# Designing a minibinder against pyocin activator protein PrtN

Target, pyocin activator protein PrtN: MTTLPATLEQLRRRYDRPCLPLDEVRAEWLPHINSEEHLLKQIRLGRIRLRYTRLHSRKGIPVVYLDDLARWLLSRNPSNTQPAGHLPAFNSNGDTAP

Starting design: QSIYAVIIRDMEEFFRRAASDPLGPEAVHAYRVARRYIERYRRLAERGEGDDAEAGRQLLRIYEENYRFLRPYAERAERRRRAQ

Here is the predicted structure of the unmutated complex.
Amino acid sequence: MTTLPATLEQLRRRYDRPCLPLDEVRAEWLPHINSEEHLLKQIRLGRIRLRYTRLHSRKGIPVVYLDDLARWLLSRNPSNTQPAGHLPAFNSNGDTAP
Amino acid sequence: QSIYAVIIRDMEEFFRRAASDPLGPEAVHAYRVARRYIERYRRLAERGEGDDAEAGRQLLRIYEENYRFLRPYAERAERRRRAQ
Repeated sequence: MTTLPATLEQLRRRYDRPCLPLDEVRAEWLPHINSEEHLLKQIRLGRIRLRYTRLHSRKGIPVVYLDDLARWLLSRNPSNTQPAGHLPAFNSNGDTAP
Repeated sequence: QSIYAVIIRDMEEFFRRAASDPLGPEAVHAYRVARRYIERYRRLAERGEGDDAEAGRQLLRIYEENYRFLRPYAERAERRRRAQ
């Protein structure tokens, strides 16, 4: 069973950065989605529960902090103690600026 | 279970769709994804522990097989676009 701290440590070793451009996350973890714009649409519609943040301003590039990526990856793991029929409240904040 | 195991099914489907139209833009995209990440999954297979190493071996197999299959098509598609 993978925990959030263990997942985050693995991601920090893999990327060695605090956050990633959303398009990089799409390319590695969601390649079925052909573009960043498509991924943003799926997130806004609530179909993909991946939190992102826009850097510098509301018009900044969207990035995913590694802890948010870790939470999303854990939510997809069927060994997680959150059953499929009990979904956590949606808490994505796509227009937060640093 | 490894965090990497969560994407195995998605990547199998992604590459299967790419292989069905190997001169199309989705196949070129899939080739680039495989080229970008194949070494990371080779490293995971070699250096990972337990479930991570197993997931790494599965992903490496998927990425390597599809990288090798798609490469000549991606190169051919690029040459045809330049010639037009």

Every structure and every gain or loss in binding described here is a computed prediction, not a measurement.

## The central contacts of helices 1 and 2

How does the starting design respond to F14D+Y63W, in its first and third helices?

It becomes a poorer predicted binder. The binder's Phe14 rests against target Pro31 and His32, while its Tyr63 only grazes target Glu28. The candidate has no reliable pose, so its new contacts are unknown. A short, charged aspartate is probably ill suited to those target rings, though the tryptophan may share the blame.

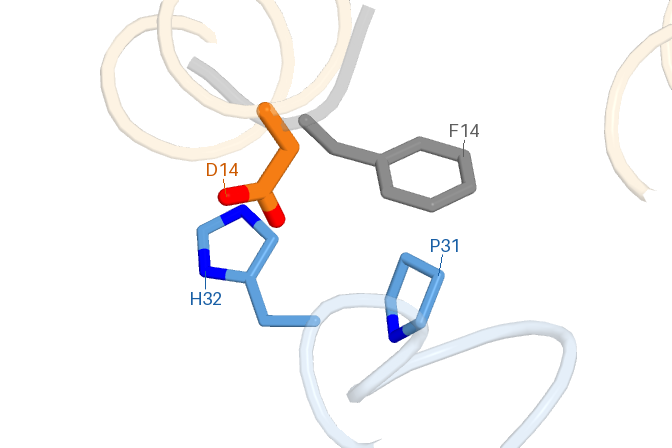
F14D laid onto the earlier pose, with the old side chain in gray, the new one in orange, and target Pro31 and His32 in blue. Here and below, any dashes link polar atoms that lie close in one sampled model; only those that persist from model to model count as bonds in the text.

What happens with D10N+Y37N, which places an asparagine in each of the first two helices?

This candidate is inferior to the starting design by the score. The binder's Asp10 forms a salt bridge with target Arg76, and its Tyr37 lies against target Ala27 and Glu28. The new complex cannot be modelled with confidence. Asparagine supplies neither the charge nor the broad ring, and either loss could matter.

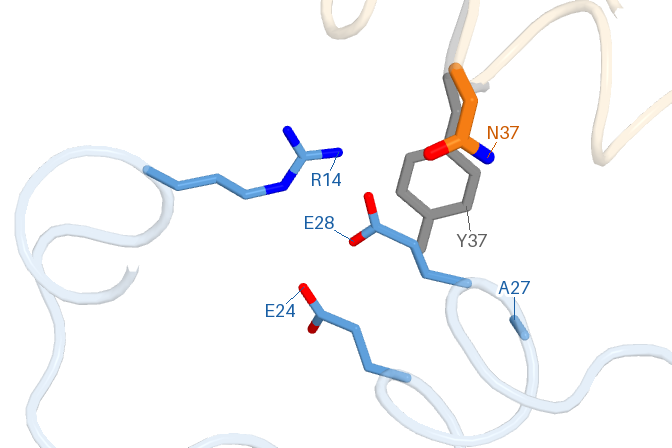
Y37N laid onto the earlier pose, near target Arg14, Glu24, Ala27 and Glu28.

What does M11Q, in helix 1, do on its own?

It gives a far better predicted binder, which becomes the working design. The binder's Met11 leans on target Pro31. Gln11 keeps that contact and adds a hydrogen bond to target His32, suggesting that the site suits a side chain with a nonpolar stem and a polar tip.

The pose also shifts, so the gain may extend beyond that bond. The binder's His29 now hydrogen-bonds to the backbone of target His32, its Val33 meets the same histidine, and its Tyr37 leaves target Glu28 and meets Pro31. The binder's Phe14 gives up target Pro31, and its Arg40 moves clear of the like-charged target Arg14.

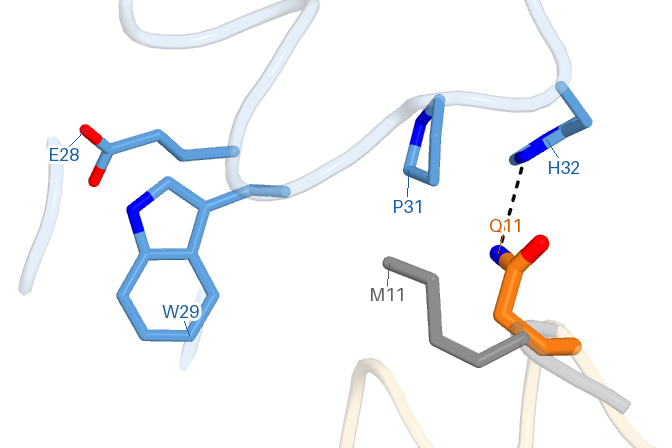
M11Q beside target Glu28, Trp29, Pro31 and His32.

How does this working design take Q11K+Y37F?

The result is a far poorer predicted binder, with no dependable pose. The binder's Gln11 and Tyr37 both touch target Pro31, and the glutamine also bonds to target His32. Lysine replaces a neutral amide with a positive charge, and phenylalanine lacks tyrosine's hydroxyl. Either could disturb this patch.

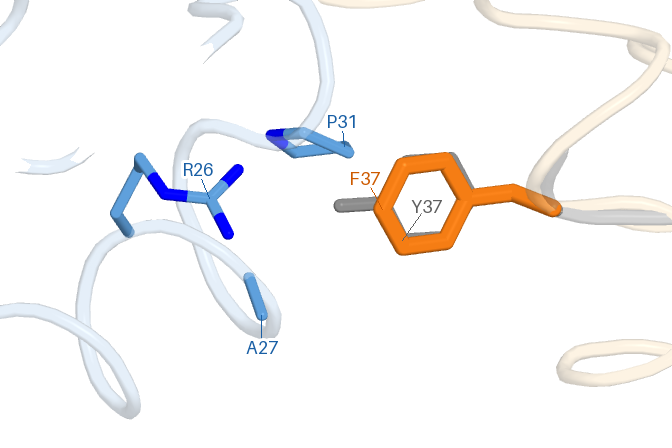
Y37F laid onto the earlier pose, with target Arg26, Ala27 and Pro31.

## The rim at binder Arg9 and nearby packing sites

What follows from R9S+F14L, both in helix 1?

The candidate is far inferior by the score. The binder's Arg9 only brushes target Arg76 and Pro78, and Ser9 makes no lasting contact. Leu14 still touches target His32, as Phe14 does, while the binder's Asp10 and Val33 gain contacts with target His32 and Pro31, respectively. These contacts do not explain so large a drop, although an aromatic ring may suit the histidine better than leucine does.

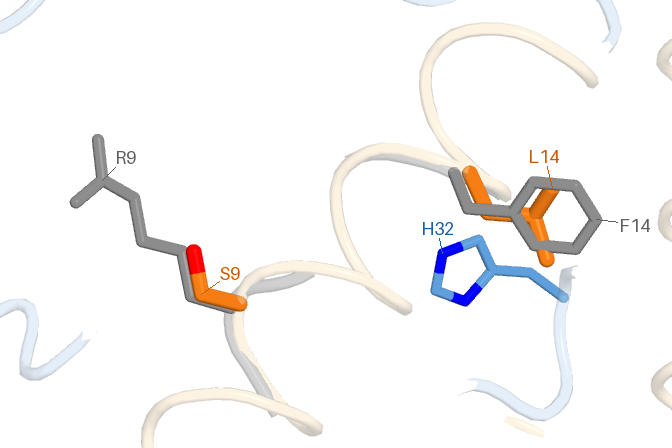
R9S+F14L with target His32, the old binder laid onto the new pose.

How does R9V+R36T, replacing an arginine in each of the first two helices, compare with the working design?

It is a poorer predicted binder. The binder's Arg36 sits near target Arg26, so removing its charge might be expected to ease repulsion. Neither Thr36 nor Val9 engages the target steadily, however, and Arg9's faint contacts are gone. One possible cost is that valine and threonine, which branch close to the backbone, favor helices less than arginine does.

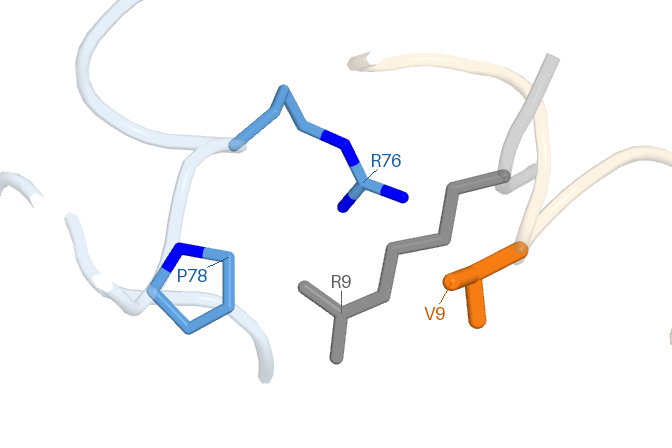
R9V near target Arg76 and Pro78.

What comes of I3F+R9I, in the binder's opening loop and first helix?

By the score, it is inferior. The binder's Ile3 nestles against target Gln10 and Trp29, and Phe3 additionally reaches target Thr7, Leu11 and Leu73. The binder's Tyr37 gains a hydrogen bond to the backbone of target Ala27, but its Val33 loses target His32, and Ile9 finds no steady partner. Wider contact at one site evidently need not improve the whole design.

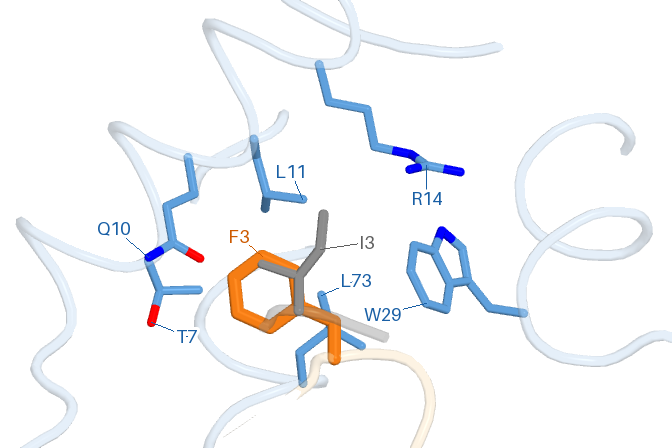
I3F among target Thr7, Gln10, Leu11, Arg14, Trp29 and Leu73.

What if the pairing is R9I+Y37W instead?

This too is a poorer predicted binder. Here the binder's Ile9 settles against target Pro78, Trp37 keeps the tyrosine's contact with target Pro31, and the binder's Arg36 no longer crowds target Arg26. The contacts offer no clear reason for the loss. Every candidate replacing Arg9 has fallen behind, but each carries a second change.

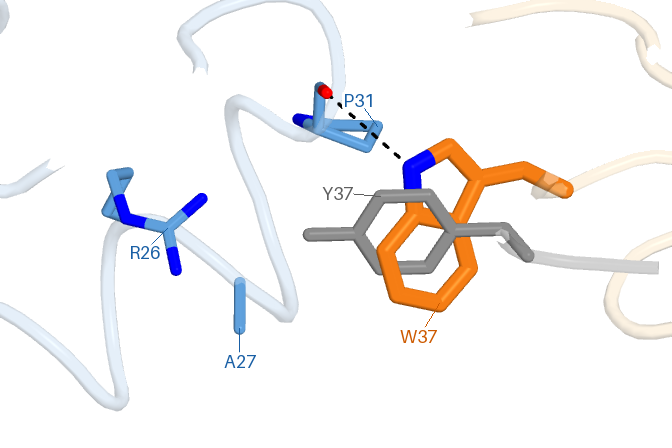
Y37W beside target Arg26, Ala27 and Pro31.

## The binder's N-terminal end and the face of helix 2

How does S2H+V33Y, in the opening loop and helix 2, fare?

It is a far poorer predicted binder. The binder's Ser2 hardly reaches target Gln10, whereas its Val33 sits directly against target His32. A tyrosine may be too bulky for that space, but the candidate's placement is too uncertain to confirm this or to clear the new histidine.

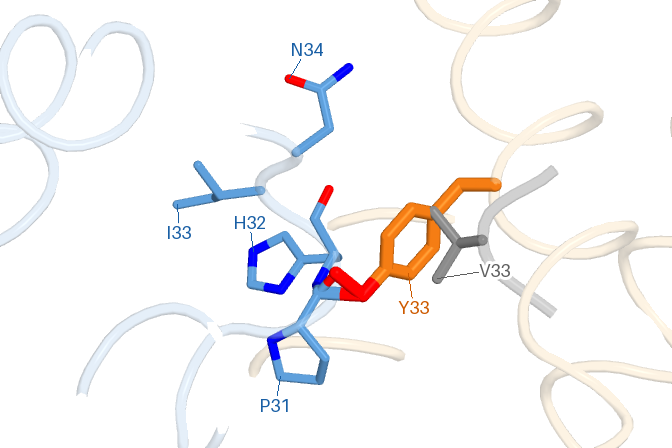
V33Y with target Pro31, His32, Ile33 and Asn34.

What is the effect of V6I, which adds a single carbon in helix 1?

The candidate is inferior by the score. The binder's Val6 fits against target Leu73, Arg76 and Asn77, and Ile6 has the same neighbors. The contacts leave the result unexplained, though the site may simply fit the smaller side chain better.

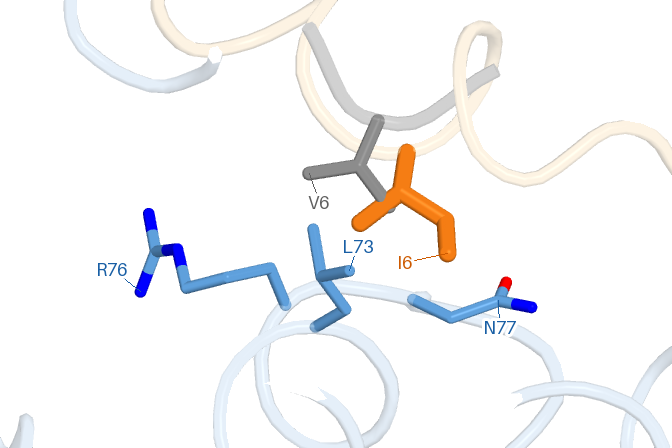
V6I against target Leu73, Arg76 and Asn77.

Where does I3W+R36H stand against the working design?

It is far inferior by the score and cannot be placed reliably on the target. Tryptophan is much larger than the binder's Ile3 and may overfill the space by target Gln10 and Trp29. Histidine should lessen the repulsion between the binder's Arg36 and target Arg26, but its own effect cannot be separated out.

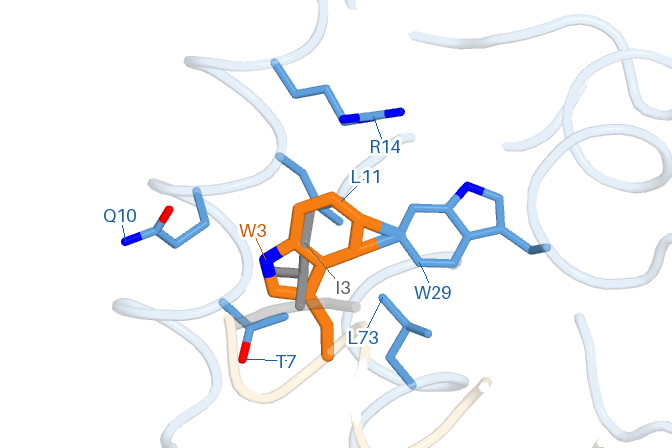
I3W among target Thr7, Gln10, Leu11, Arg14, Trp29 and Leu73.

And I3W+Y41K, with a different partner change in helix 2?

Again the candidate is a far poorer predicted binder, with an uncertain pose. The binder's Tyr41 only skims target Pro31, while its Ile3 is seated in the interface. Both Trp3 candidates and the Phe3 candidate lose ground, which hints that this position prefers a compact side chain, although none tests it alone.

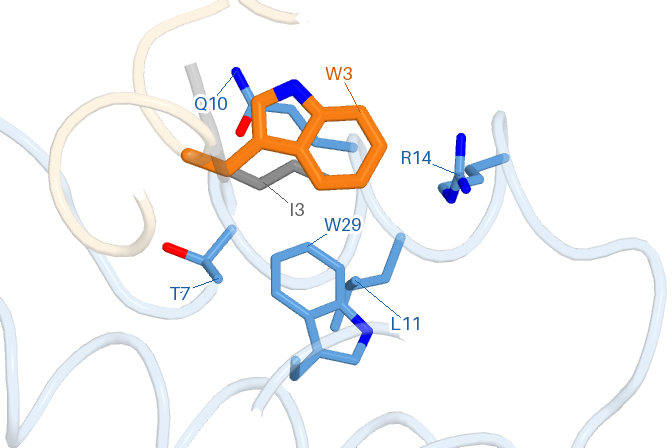
I3W laid onto the earlier pose, with target Thr7, Gln10, Leu11, Arg14 and Trp29.

What does Y37F+R40I, a less polar version of helix 2, produce?

It produces a much poorer predicted binder. In the working design, Tyr37 lies on target Pro31 and Arg40 lightly touches target Ala27. No trustworthy pose shows what replaces these contacts. The hydroxyl and the charge both disappear, and either may help orient the helix.

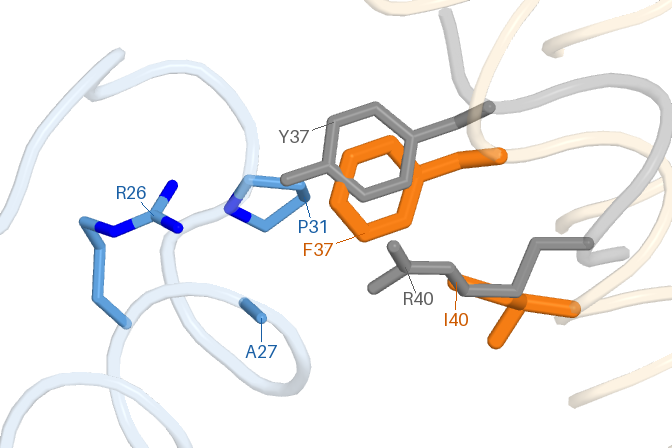
Y37F+R40I near target Arg26, Ala27 and Pro31.

How do the adjacent changes R36L+Y37F turn out?

The candidate is far inferior by the score, and its pose is unresolved. Leucine removes the binder's positive charge near target Arg26, while phenylalanine retains a ring that could meet target Pro31. All three Y37F candidates fall steeply, so the hydroxyl is a reasonable suspect, though Y37F always comes with another change.

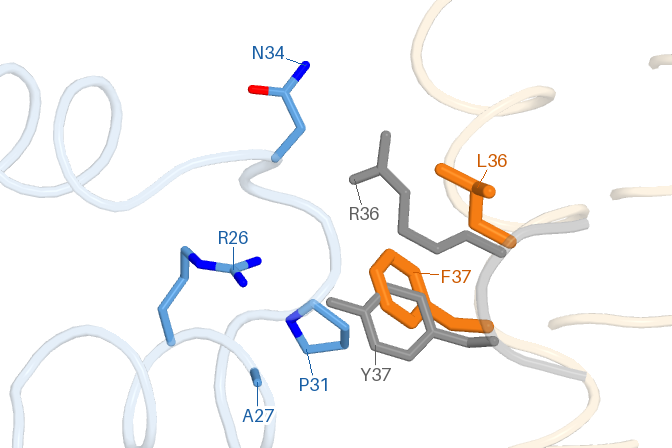
R36L+Y37F with target Arg26, Ala27, Pro31 and Asn34.

What about I7W+F14L, which adds an aromatic side chain to helix 1 and removes another?

This is a far poorer predicted binder, and the working design still carries only M11Q. The binder's Ile7 contacts target Trp29 and Pro31, and its Phe14 contacts target His32. No convincing pose emerges for the candidate. Tryptophan may crowd its site, but F14L also appears in an earlier steep loss.

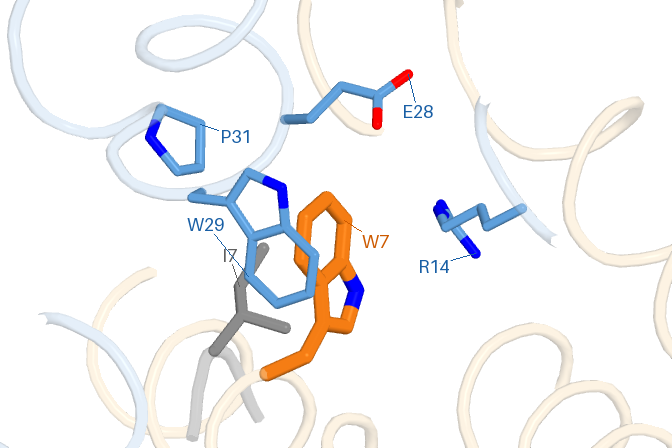
I7W beside target Arg14, Glu28, Trp29 and Pro31.

## The target's loop from Pro31 to Asn34

How does V33L+D51T, in helices 2 and 3, affect the design?

The candidate is a better predicted binder, and both changes enter the working design. Where the binder's Val33 touches target His32, Leu33 spans Pro31 as well. The binder's Tyr37 also gains a hydrogen bond to the backbone of target Ala27, consistent with a role for its hydroxyl.

Neither Asp51 nor Thr51 holds a contact with the target. Leucine, longer than valine but less bulky than tyrosine, is therefore the likelier contributor, though the pair cannot prove it.

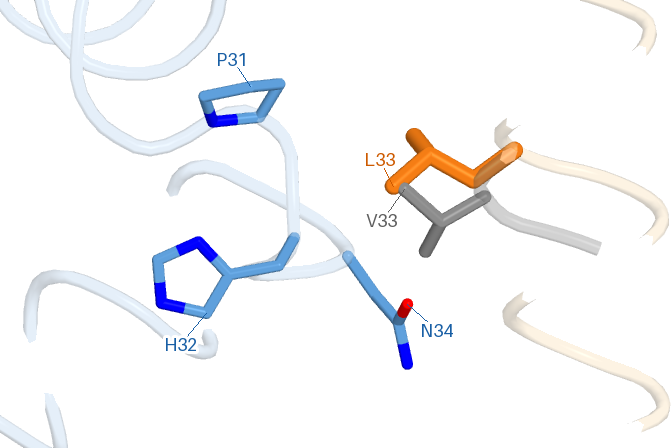
V33L with target Pro31, His32 and Asn34.

What happens when H29I is then made in helix 2?

The result is inferior by the score. The binder's His29 hydrogen-bonds to the backbone of target His32, and both bonds to and rests on target Asn34. Ile29 makes only glancing contact with that asparagine. Its side chain cannot form hydrogen bonds, which probably explains the loss along this polar stretch of loop.

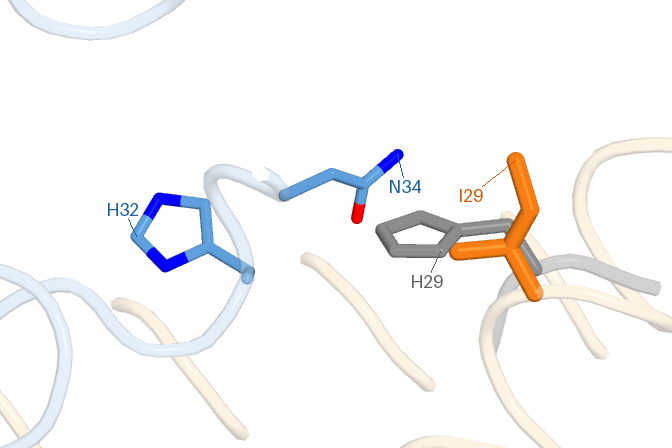
H29I beside target His32 and Asn34.

## The patch at target Trp29 and the binder's periphery

How does I7L+L44M, two hydrophobic swaps in helices 1 and 2, compare?

It is superior by the score and becomes the working design. The binder's Leu7 meets target Trp29 and Pro31, just as Ile7 does. Its Leu44 grazes target Arg14, whereas Met44 has no persistent contact. Leucine's different branching may fit the target's rings more comfortably, but the contacts neither explain the gain nor assign it to one change.

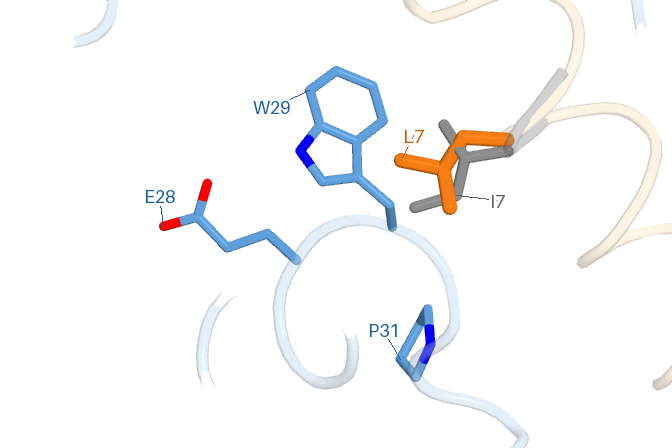
I7L near target Glu28, Trp29 and Pro31.

What does the charge reversal R81E do in helix 3?

The candidate is about level by the score, and the working design keeps Arg81. Neither arginine nor glutamate engages the target steadily from this position, which probably explains why its charge matters little.

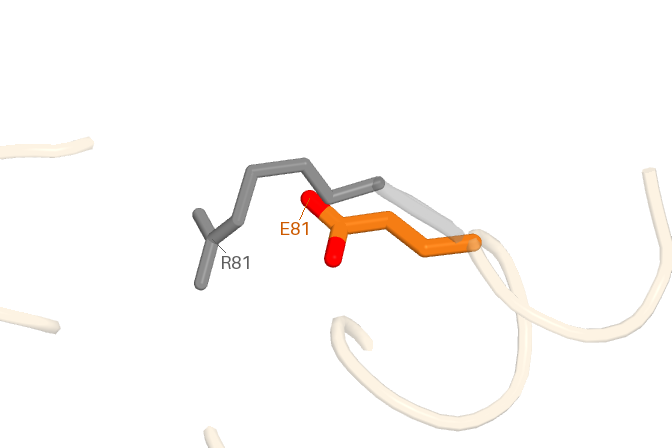
R81E, with the old binder laid onto the new pose and no target residue close enough to draw.

## The interface as a whole

The best design carries I7L+M11Q+V33L+L44M+D51T. It is a far better predicted binder than the starting design, and its interface is modelled with confidence.

Final design: QSIYAVLIRDQEEFFRRAASDPLGPEAVHAYRLARRYIERYRRMAERGEGTDAEAGRQLLRIYEENYRFLRPYAERAERRRRAQ

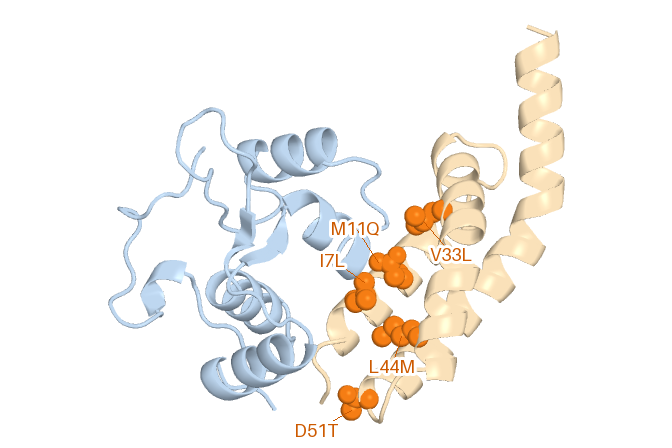
The final complex, with the target in pale blue, the binder in pale orange and side chains that differ from the start as orange spheres.

The predictions favor a binder that surrounds target Pro31 and His32 with both packing and hydrogen bonds. The clearest evidence, from single changes, supports binder Gln11 over methionine and His29 over isoleucine, each bonding to target His32. Paired changes suggest an aromatic ring at binder position 14, leucine at 33, and tyrosine at 37, which lies on target Pro31 and bonds to the backbone of target Ala27.

Around target Trp29, the predictions lean toward medium-sized aliphatic side chains, the binder's Ile3 and Leu7, while the smaller Val6 suits the site by target Arg76. The binder's Asp10, Arg40 and Asp52 form modelled salt bridges with target Arg76, Glu28 and Arg14, respectively. Its Tyr4 rests on target Trp29 and bonds to target Arg14. No candidate isolates the worth of those salt bridges or of Tyr4.

The predictions disfavor isoleucine at binder position 6 and, less certainly, bulky aromatics at 3, 7 and 33 or the replacement of Arg9, Phe14 or Tyr37. Removing the like charge at binder Arg36 brings no improvement in any pairing tried. Overall, they favor side chains matched to each site in size and polarity over ones that simply add bulk.